# An antibody Fv against ribosomal protein bS6

The target is bS6, a protein of the small ribosomal subunit of Acinetobacter baylyi, and the binder is an antibody Fv.

Target sequence: MRHYEIVLLVHPDQSDQVVGMVERYISQIKEADGQIHRLEDWGRRQLAYPINKIHKAHYILMNVECGQTTLDELEELFRYNDAIIRNIIIRREHAITEESLLAKSAEEKRARKAQREEAQQIQDSAEA

Starting design: VH: QVQLVESGPGRVKPSQTLSLTCTVSGDSISPSYYEWNWIRQPAGKELEWIGRIYASGIAYYNPSLKSRVTISVDRSKNEFSLTLNSVTAADTAVYFCGRTSVPGDTAYWGQGTLVTVSS VL: AIQMTQSPSTLSASVGDRVTITCRASQDIRRWLAWYQQKPGKAPKLLIYDASSLASGVPTRFSGSGSGTEFTLTISSLQPDDFASYYCQQNRPLSTFGRGTKVEIK

The two are predicted to dock like this:
Amino acid sequence: MRHYEIVLLVHPDQSDQVVGMVERYISQIKEADGQIHRLEDWGRRQLAYPINKIHKAHYILMNVECGQTTLDELEELFRYNDAIIRNIIIRREHAITEESLLAKSAEEKRARKAQREEAQQIQDSAEA
Amino acid sequence: QVQLVESGPGRVKPSQTLSLTCTVSGDSISPSYYEWNWIRQPAGKELEWIGRIYASGIAYYNPSLKSRVTISVDRSKNEFSLTLNSVTAADTAVYFCGRTSVPGDTAYWGQGTLVTVSS
Amino acid sequence: AIQMTQSPSTLSASVGDRVTITCRASQDIRRWLAWYQQKPGKAPKLLIYDASSLASGVPTRFSGSGSGTEFTLTISSLQPDDFASYYCQQNRPLSTFGRGTKVEIK
Repeated sequence: MRHYEIVLLVHPDQSDQVVGMVERYISQIKEADGQIHRLEDWGRRQLAYPINKIHKAHYILMNVECGQTTLDELEELFRYNDAIIRNIIIRREHAITEESLLAKSAEEKRARKAQREEAQQIQDSAEA
Repeated sequence: QVQLVESGPGRVKPSQTLSLTCTVSGDSISPSYYEWNWIRQPAGKELEWIGRIYASGIAYYNPSLKSRVTISVDRSKNEFSLTLNSVTAADTAVYFCGRTSVPGDTAYWGQGTLVTVSS
Repeated sequence: AIQMTQSPSTLSASVGDRVTITCRASQDIRRWLAWYQQKPGKAPKLLIYDASSLASGVPTRFSGSGSGTEFTLTISSLQPDDFASYYCQQNRPLSTFGRGTKVEIK
């Protein structure tokens, strides 16, 4: 068993397939006595540079613990899935369970937006 | 704050089918990183896992119950359900529905609903 | 199926005591073990996941250890809120609970 960090970039028009494909990967890992230590769905995000004229992707982050056979099977599933435009697999020495910096930043942005909307709502009520 | 509420009949006759629904509010059932579980506990006895389902419909069942149990998910209603066929008195228990995270670091359970199997 | 043997079934203790509960699996489950607390008439509450990781909001007096087939939950200094039943659960990948340990006031 080894630790891997997996980043999947899914075509933005295929977001409806993401839940099904990720849960298939979860099932395959768990049935082979593996574990998922972190699983984040970052949604559609702007790419740093276009890939085949595509400017956004649906971004999935997984930190898994699995054997080589399971990793090989996952890589094959990624290769034959036309909805996946990139996959990145990095071997890690340890489990990673902490929220990514990207997930943490997204939470902060949502909190600030909610605060601004609440403040605007209060101001609108006062002007009535 | 996610909330889970079990609903269904409190009493079922032997040999009939037990059907329960878990209504999920405060969060969506659709994310891939959640597992939707049913467990039960007879009075004064241990917890028993019945099974779990993912939003995609992939399900796992306790082998001792697998021939009689079905779990299903309805993403449009934000609920998941339990069906247990051919019930006996041994199926009398408090039934809990719950959400666990795929990494296992969070778990939320409903308050439970008592189902009594009697004539 | 994987069987979980939990001991003791009942434990009497006083506030401030160190409490140790053991769970044994019938086969190797690596670290895929959780500990739950349950009070009468309530749903279970997650304490420990992955054998030793503390769930959010759980006091640090709770700790878990072990791997493979033998696991331990420890309460370093028992508090009044800790009188409850405790269950181990394996999840590889079909779940099994232990029979529980009731921690009672002495």

The structures are computed, and so is every effect on binding, which reflects how a structure predictor rates the interface and not a measurement. Heavy- and light-chain residues carry the prefixes H: and L: and are numbered sequentially along each chain. Residues without a prefix, such as the histidine H37, belong to the target.

The Fv sits across a helix and the strand that follows it. CDR-H2 lies along the helix, with H:A55 and H:S56 hydrogen-bonded to E23, and H:Y60 to S27 and E31. CDR-H1 reaches from V19 across to L39 and D41. K30 forms a salt bridge with H:E35 and a hydrogen bond with the backbone of H:V102. The light chain covers the loop at D33 and extends toward E65.

Each step makes its replacements in the parent, the best design so far, and is compared with it.

## Step 1: H:S30A/L:R31H

H:S30 in CDR-H1 only grazes V19, while L:R31 in CDR-L1 forms a salt bridge with E65. The pair is predicted to destabilize the complex greatly and is dropped.

Alanine still grazes V19, but histidine merely brushes H37 and E65. The salt bridge is gone, as is the bond from H:V102 to K30. These losses may contribute, though neither replacement is tested alone.

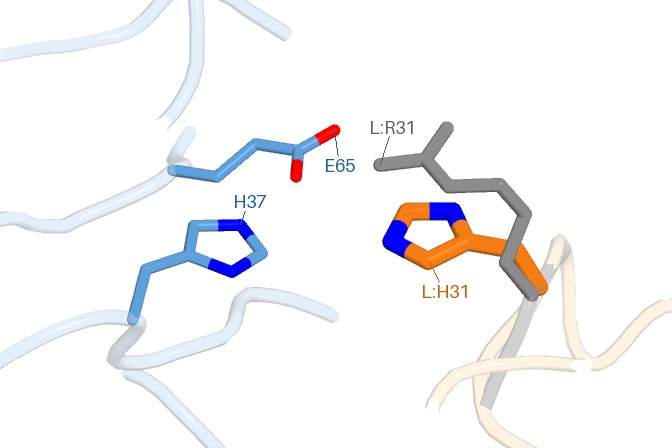
L:R31H near H37 and E65, with the old side chain gray, the new one orange and target residues blue. Here and below, any dashes link polar atoms that lie close in one sampled model; the text goes by what most predictions agree on, which may be fewer bonds.

## Step 2: H:Y54W/H:Y60R

Both tyrosines belong to CDR-H2. H:Y54 rests on E23 and I26, and H:Y60 lies against E31 while hydrogen-bonding to it and to S27. Predicted affinity falls sharply, so the parent stays.

The variant has no reliable placement from which to read contacts. Tryptophan may be too bulky for the site, or flexible arginine a poor substitute for a flat ring.

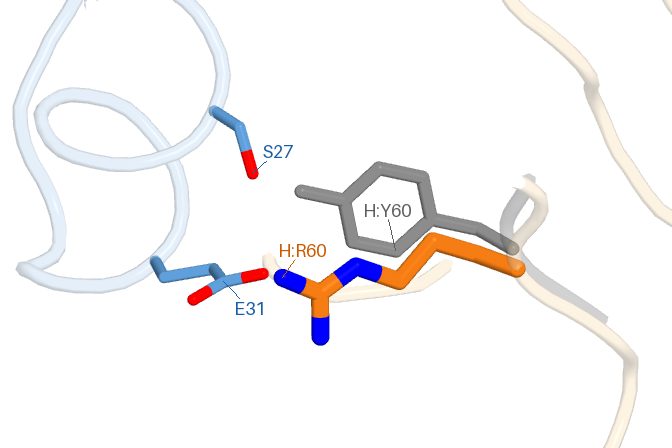
H:Y60R with S27 and E31, the variant laid onto the parent's pose.

## Step 3: H:S56A/L:P93R

H:S56 touches E23 and hydrogen-bonds to it through both backbone and side chain. L:P93 in CDR-L3 leans on K30. This variant comes out far behind in the prediction and is set aside.

Its position on the target is uncertain. Alanine lacks the hydroxyl that engages E23, while arginine removes proline's backbone constraint, and either could matter.

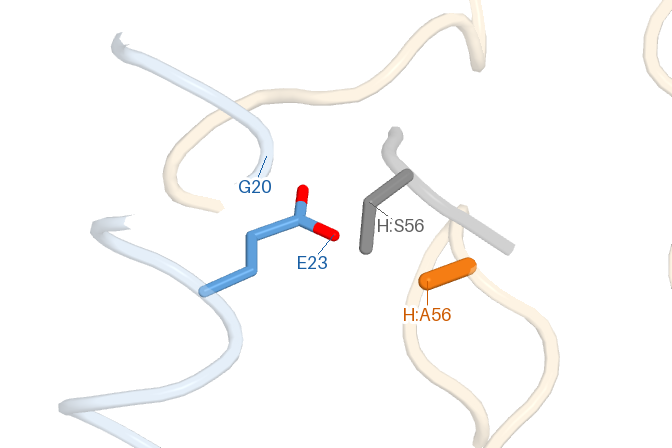
H:S56A with G20 and E23.

## Step 4: H:S56E/L:R30Y

The serine at E23 changes together with L:R30, which contacts M1 and pairs with D33. The replacements are expected to hurt badly and are not kept.

No dependable pose emerges. Glutamate would plausibly put one carboxylate beside another at E23, and tyrosine cannot supply the charge that complements D33.

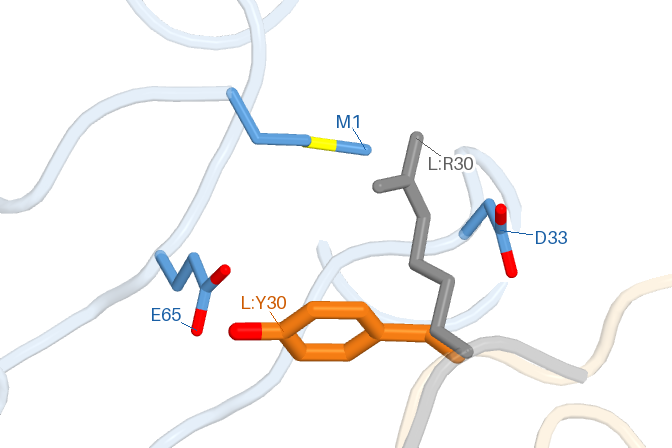
L:R30Y with M1, D33 and E65, the variant laid onto the parent's pose.

## Step 5: L:R30Y/L:W32R

Both replacements fall in CDR-L1, where L:R30 meets M1 and D33, and L:W32 spreads over G34, Q35, H37 and E65. The combination is predicted to be severely damaging, leaving the parent in place.

The Fv cannot be positioned with confidence. The loop's net charge is unchanged, so the location of its arginine or the shape of its side chains may be what counts.

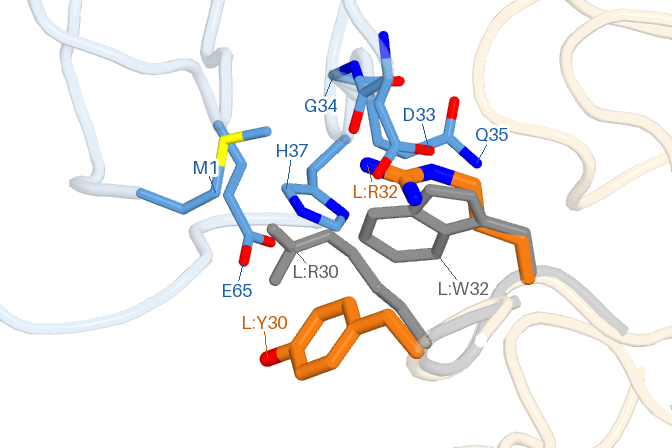
L:W32R and L:R30Y with M1, D33, G34, Q35, H37 and E65, the variant laid onto the parent's pose.

## Step 6: H:S56N/H:I58Y

H:S56 bonds to E23, and nearby H:I58 lies against E23 and R24. The prediction puts this variant well behind the parent, and it is discarded.

Again the binding mode is unresolved. Both new side chains are larger and may crowd the place where CDR-H2 meets the helix.

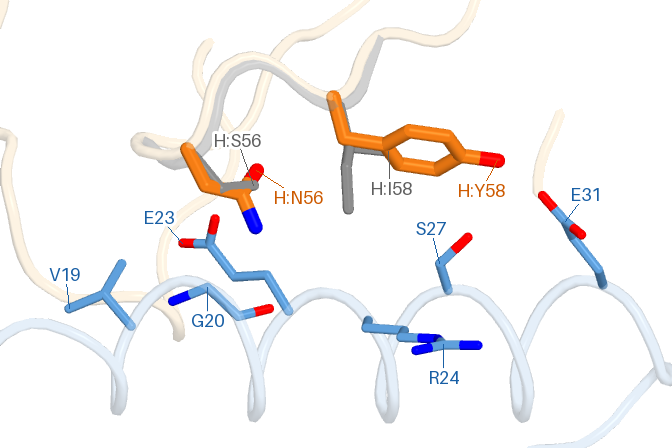
H:I58Y and H:S56N with V19, G20, E23, R24, S27 and E31, the variant laid onto the parent's pose.

## Step 7: H:Y54G/L:D50G

H:Y54 covers E23 and I26, whereas L:D50 in CDR-L2 makes only glancing contact with Q35 and H37. Predicted affinity drops steeply, and the parent is retained.

There is no trustworthy pose to inspect. Glycine would remove the ring from the helix and could loosen both loops. Taken with step 2, this hints that tyrosine is a good size here, although each test includes another replacement.

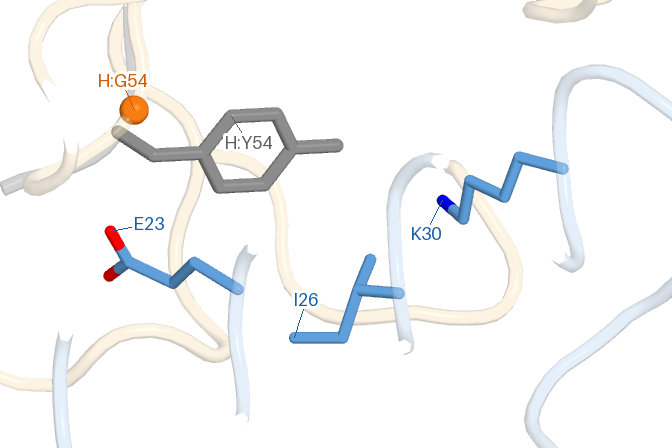
H:Y54G with E23, I26 and K30, the variant laid onto the parent's pose.

## Step 8: H:S56T/L:R92V

H:S56 is hydrogen-bonded to E23, and L:R92 in CDR-L3 lies against D33 in a salt bridge. The pair is predicted to destabilize the complex markedly and goes no further.

The model settles on no clear arrangement. Threonine keeps a hydroxyl, but its extra methyl may fit poorly. Valine cannot pair with D33, which offers an equally plausible explanation.

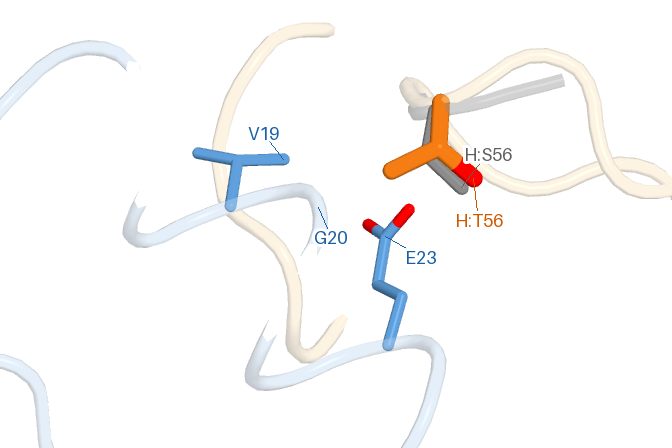
H:S56T with V19, G20 and E23, the variant laid onto the parent's pose.

## Step 9: H:Y33F/L:R30Y

H:Y33 in CDR-H1 rests on L39 and D41, and L:R30 on M1 and D33. The variant comes out behind in the prediction and is not adopted.

The Fv takes a different pose. Phenylalanine contacts V18, V19, V22, L39, E40, D41 and I60, while the new tyrosine sits on E31. Broader contact by one residue evidently does not ensure a better interface, and losing the arginine's hold on the target may contribute to the shift.

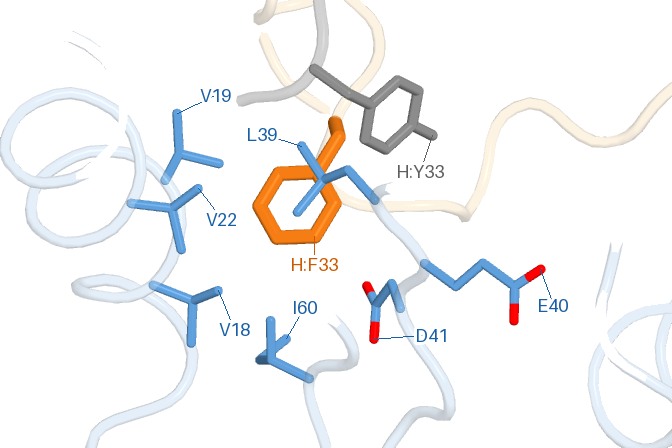
H:Y33F with V18, V19, V22, L39, E40, D41 and I60.

## Step 10: H:S32M/H:Y60F

H:S32 in CDR-H1 touches V19, V22 and E23, and H:Y60 hydrogen-bonds to S27 and E31. Predicted affinity rises, and this variant becomes the parent.

Methionine keeps the serine's contacts and extends to L39, D41 and I60. Its flexible, nonpolar side chain probably suits this largely hydrophobic patch between helix and sheet. Phenylalanine lies on S27 and E31 without hydrogen bonds, suggesting that the ring matters more than the hydroxyl. The credit cannot be divided between them.

Elsewhere, L:P93 gains contact with E31, H:S56 keeps its bonds to E23 but no longer packs against it, and L:R30 loses its salt bridge to D33.

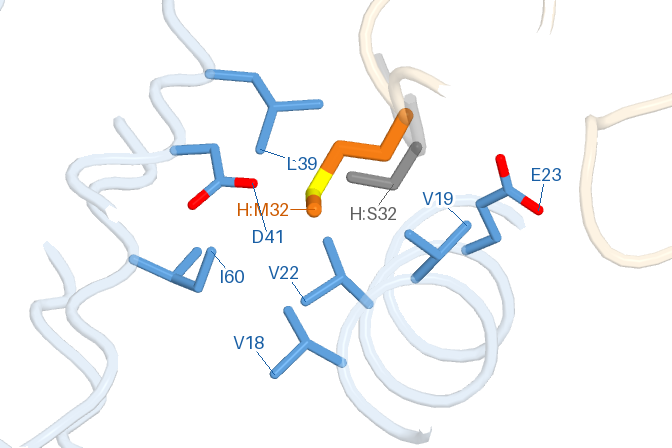
H:S32M with V18, V19, V22, E23, L39, D41 and I60.

## Step 11: H:P103T/L:W32Q

In the current parent, H:P103 in CDR-H3 touches H37. L:W32 bonds to the backbone of D33 and covers G34, Q35, H37 and E65. The pair is predicted to be advantageous and is carried forward as the new parent.

Threonine lies along I36, H37 and R38, perhaps following the strand better than rigid proline. Glutamine keeps the bond to D33 and the contact with Q35, so the large ring appears dispensable in this setting.

L:R30 gains a bond to the D33 backbone, and H:I58 trades E23 for S27. L:R31 loses its salt bridge to E65, so that particular pairing seems inessential, despite step 1.

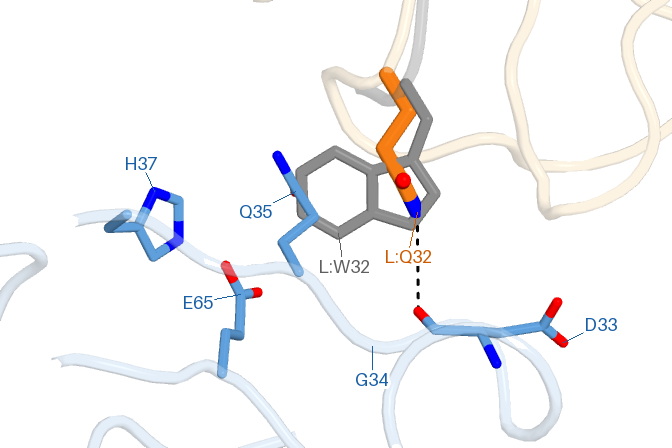
L:W32Q with D33, G34, Q35, H37 and E65.

## Step 12: H:S56N/L:R30V

H:S56 still bonds to E23. L:R30 now touches M1, bonds to the D33 backbone and pairs with E65. These replacements are expected to hurt considerably, and the parent stands.

Asparagine rests on E23 without hydrogen bonds, and valine scarcely reaches E65. H:Y54 also loses I26, and L:R92 exchanges its salt bridge with D33 for a bond to that residue's backbone. Weakened polar anchoring on both chains is the likely cause.

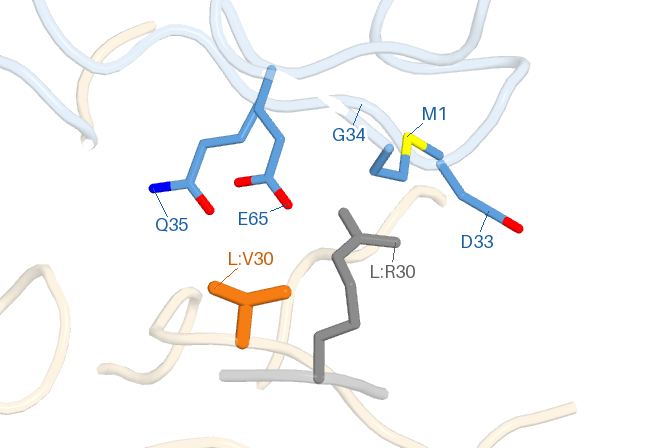
L:R30V with M1, D33, G34, Q35 and E65.

## Step 13: H:P31T/L:P93K

H:P31 in CDR-H1 skims E23, and L:P93 sits against K30 and E31. The pair is predicted to be tolerated, with no clear gain or loss, so the parent is kept.

Threonine lightly touches V19. Lysine gives up the proline's contacts for a salt bridge with D33, while L:Q32 loses its bond to the D33 backbone. These changes may roughly cancel.

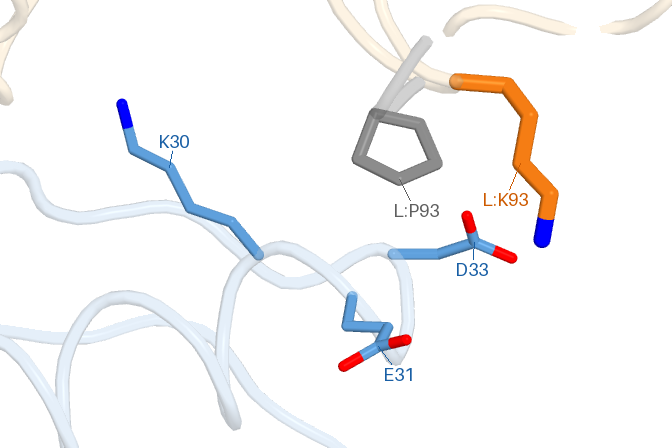
L:P93K with K30, E31 and D33.

## Step 14: H:S56A/L:P93R

The pair from step 3 returns on the present parent, with H:S56 bonded to E23 and L:P93 against K30 and E31. Predicted affinity falls, and the variant is not kept.

Alanine retains only the backbone bond to E23. Arginine behaves like the lysine of step 13, pairing with D33 as L:Q32 loses its bond. Since that step was neutral, the missing serine hydroxyl is the likelier cause, though it is not isolated.

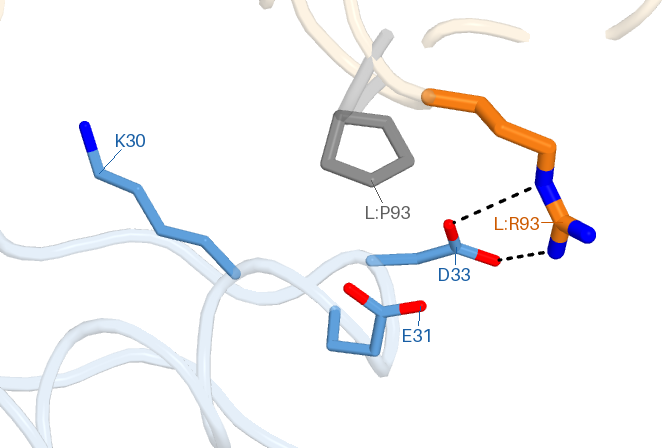
L:P93R with K30, E31 and D33.

## The resulting design

The best design is the one from step 11, carrying H:S32M/H:Y60F/H:P103T/L:W32Q. It comes out far ahead of the start in the prediction, with a confidently modelled interface.

Final design: VH: QVQLVESGPGRVKPSQTLSLTCTVSGDSISPMYYEWNWIRQPAGKELEWIGRIYASGIAFYNPSLKSRVTISVDRSKNEFSLTLNSVTAADTAVYFCGRTSVTGDTAYWGQGTLVTVSS VL: AIQMTQSPSTLSASVGDRVTITCRASQDIRRQLAWYQQKPGKAPKLLIYDASSLASGVPTRFSGSGSGTEFTLTISSLQPDDFASYYCQQNRPLSTFGRGTKVEIK

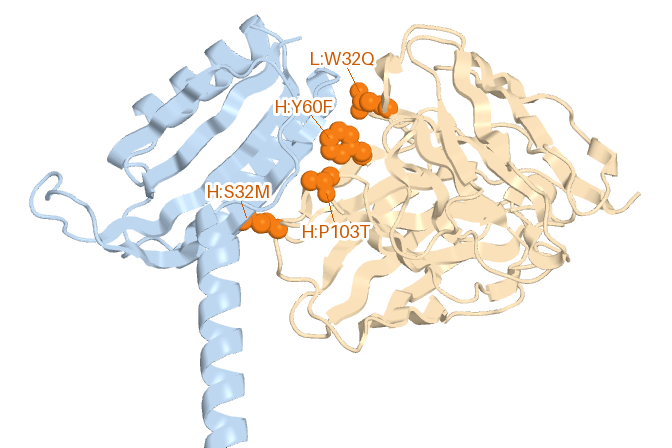
The whole final complex, with the target pale blue, the binder pale orange and the side chains that differ from the start as orange spheres.

## What this target wants from a binder

Because all replacements came in pairs, preferences at single positions are inferences.

Along the helix, the predictions favor a small hydrogen-bond donor at H:S56 facing E23, with aromatic rings at H:Y54 over I26 and at H:F60 over S27 and E31. K30 is held by the acidic H:E35 and the backbone of H:V102, neither of which was varied.

Between helix and sheet, they favor a long nonpolar side chain, H:M32, against V19, V22, L39 and I60, next to H:Y33 on L39 and D41. Modest polar residues suit the strand and the loop before it, with H:T103 along I36 to R38 and L:Q32 at D33 and Q35. The acidic D33 and E65 are best met by the arginines L:R92 and L:R30.

The predictions argue against replacing H:S56 or L:R30, since every such variant fell behind. They also counsel caution with resizing H:Y54, enlarging H:I58, removing the charge of L:R92, or putting arginine in place of H:F60 or L:Q32. A further positive charge in place of L:P93 reaches D33 but brings no predicted gain.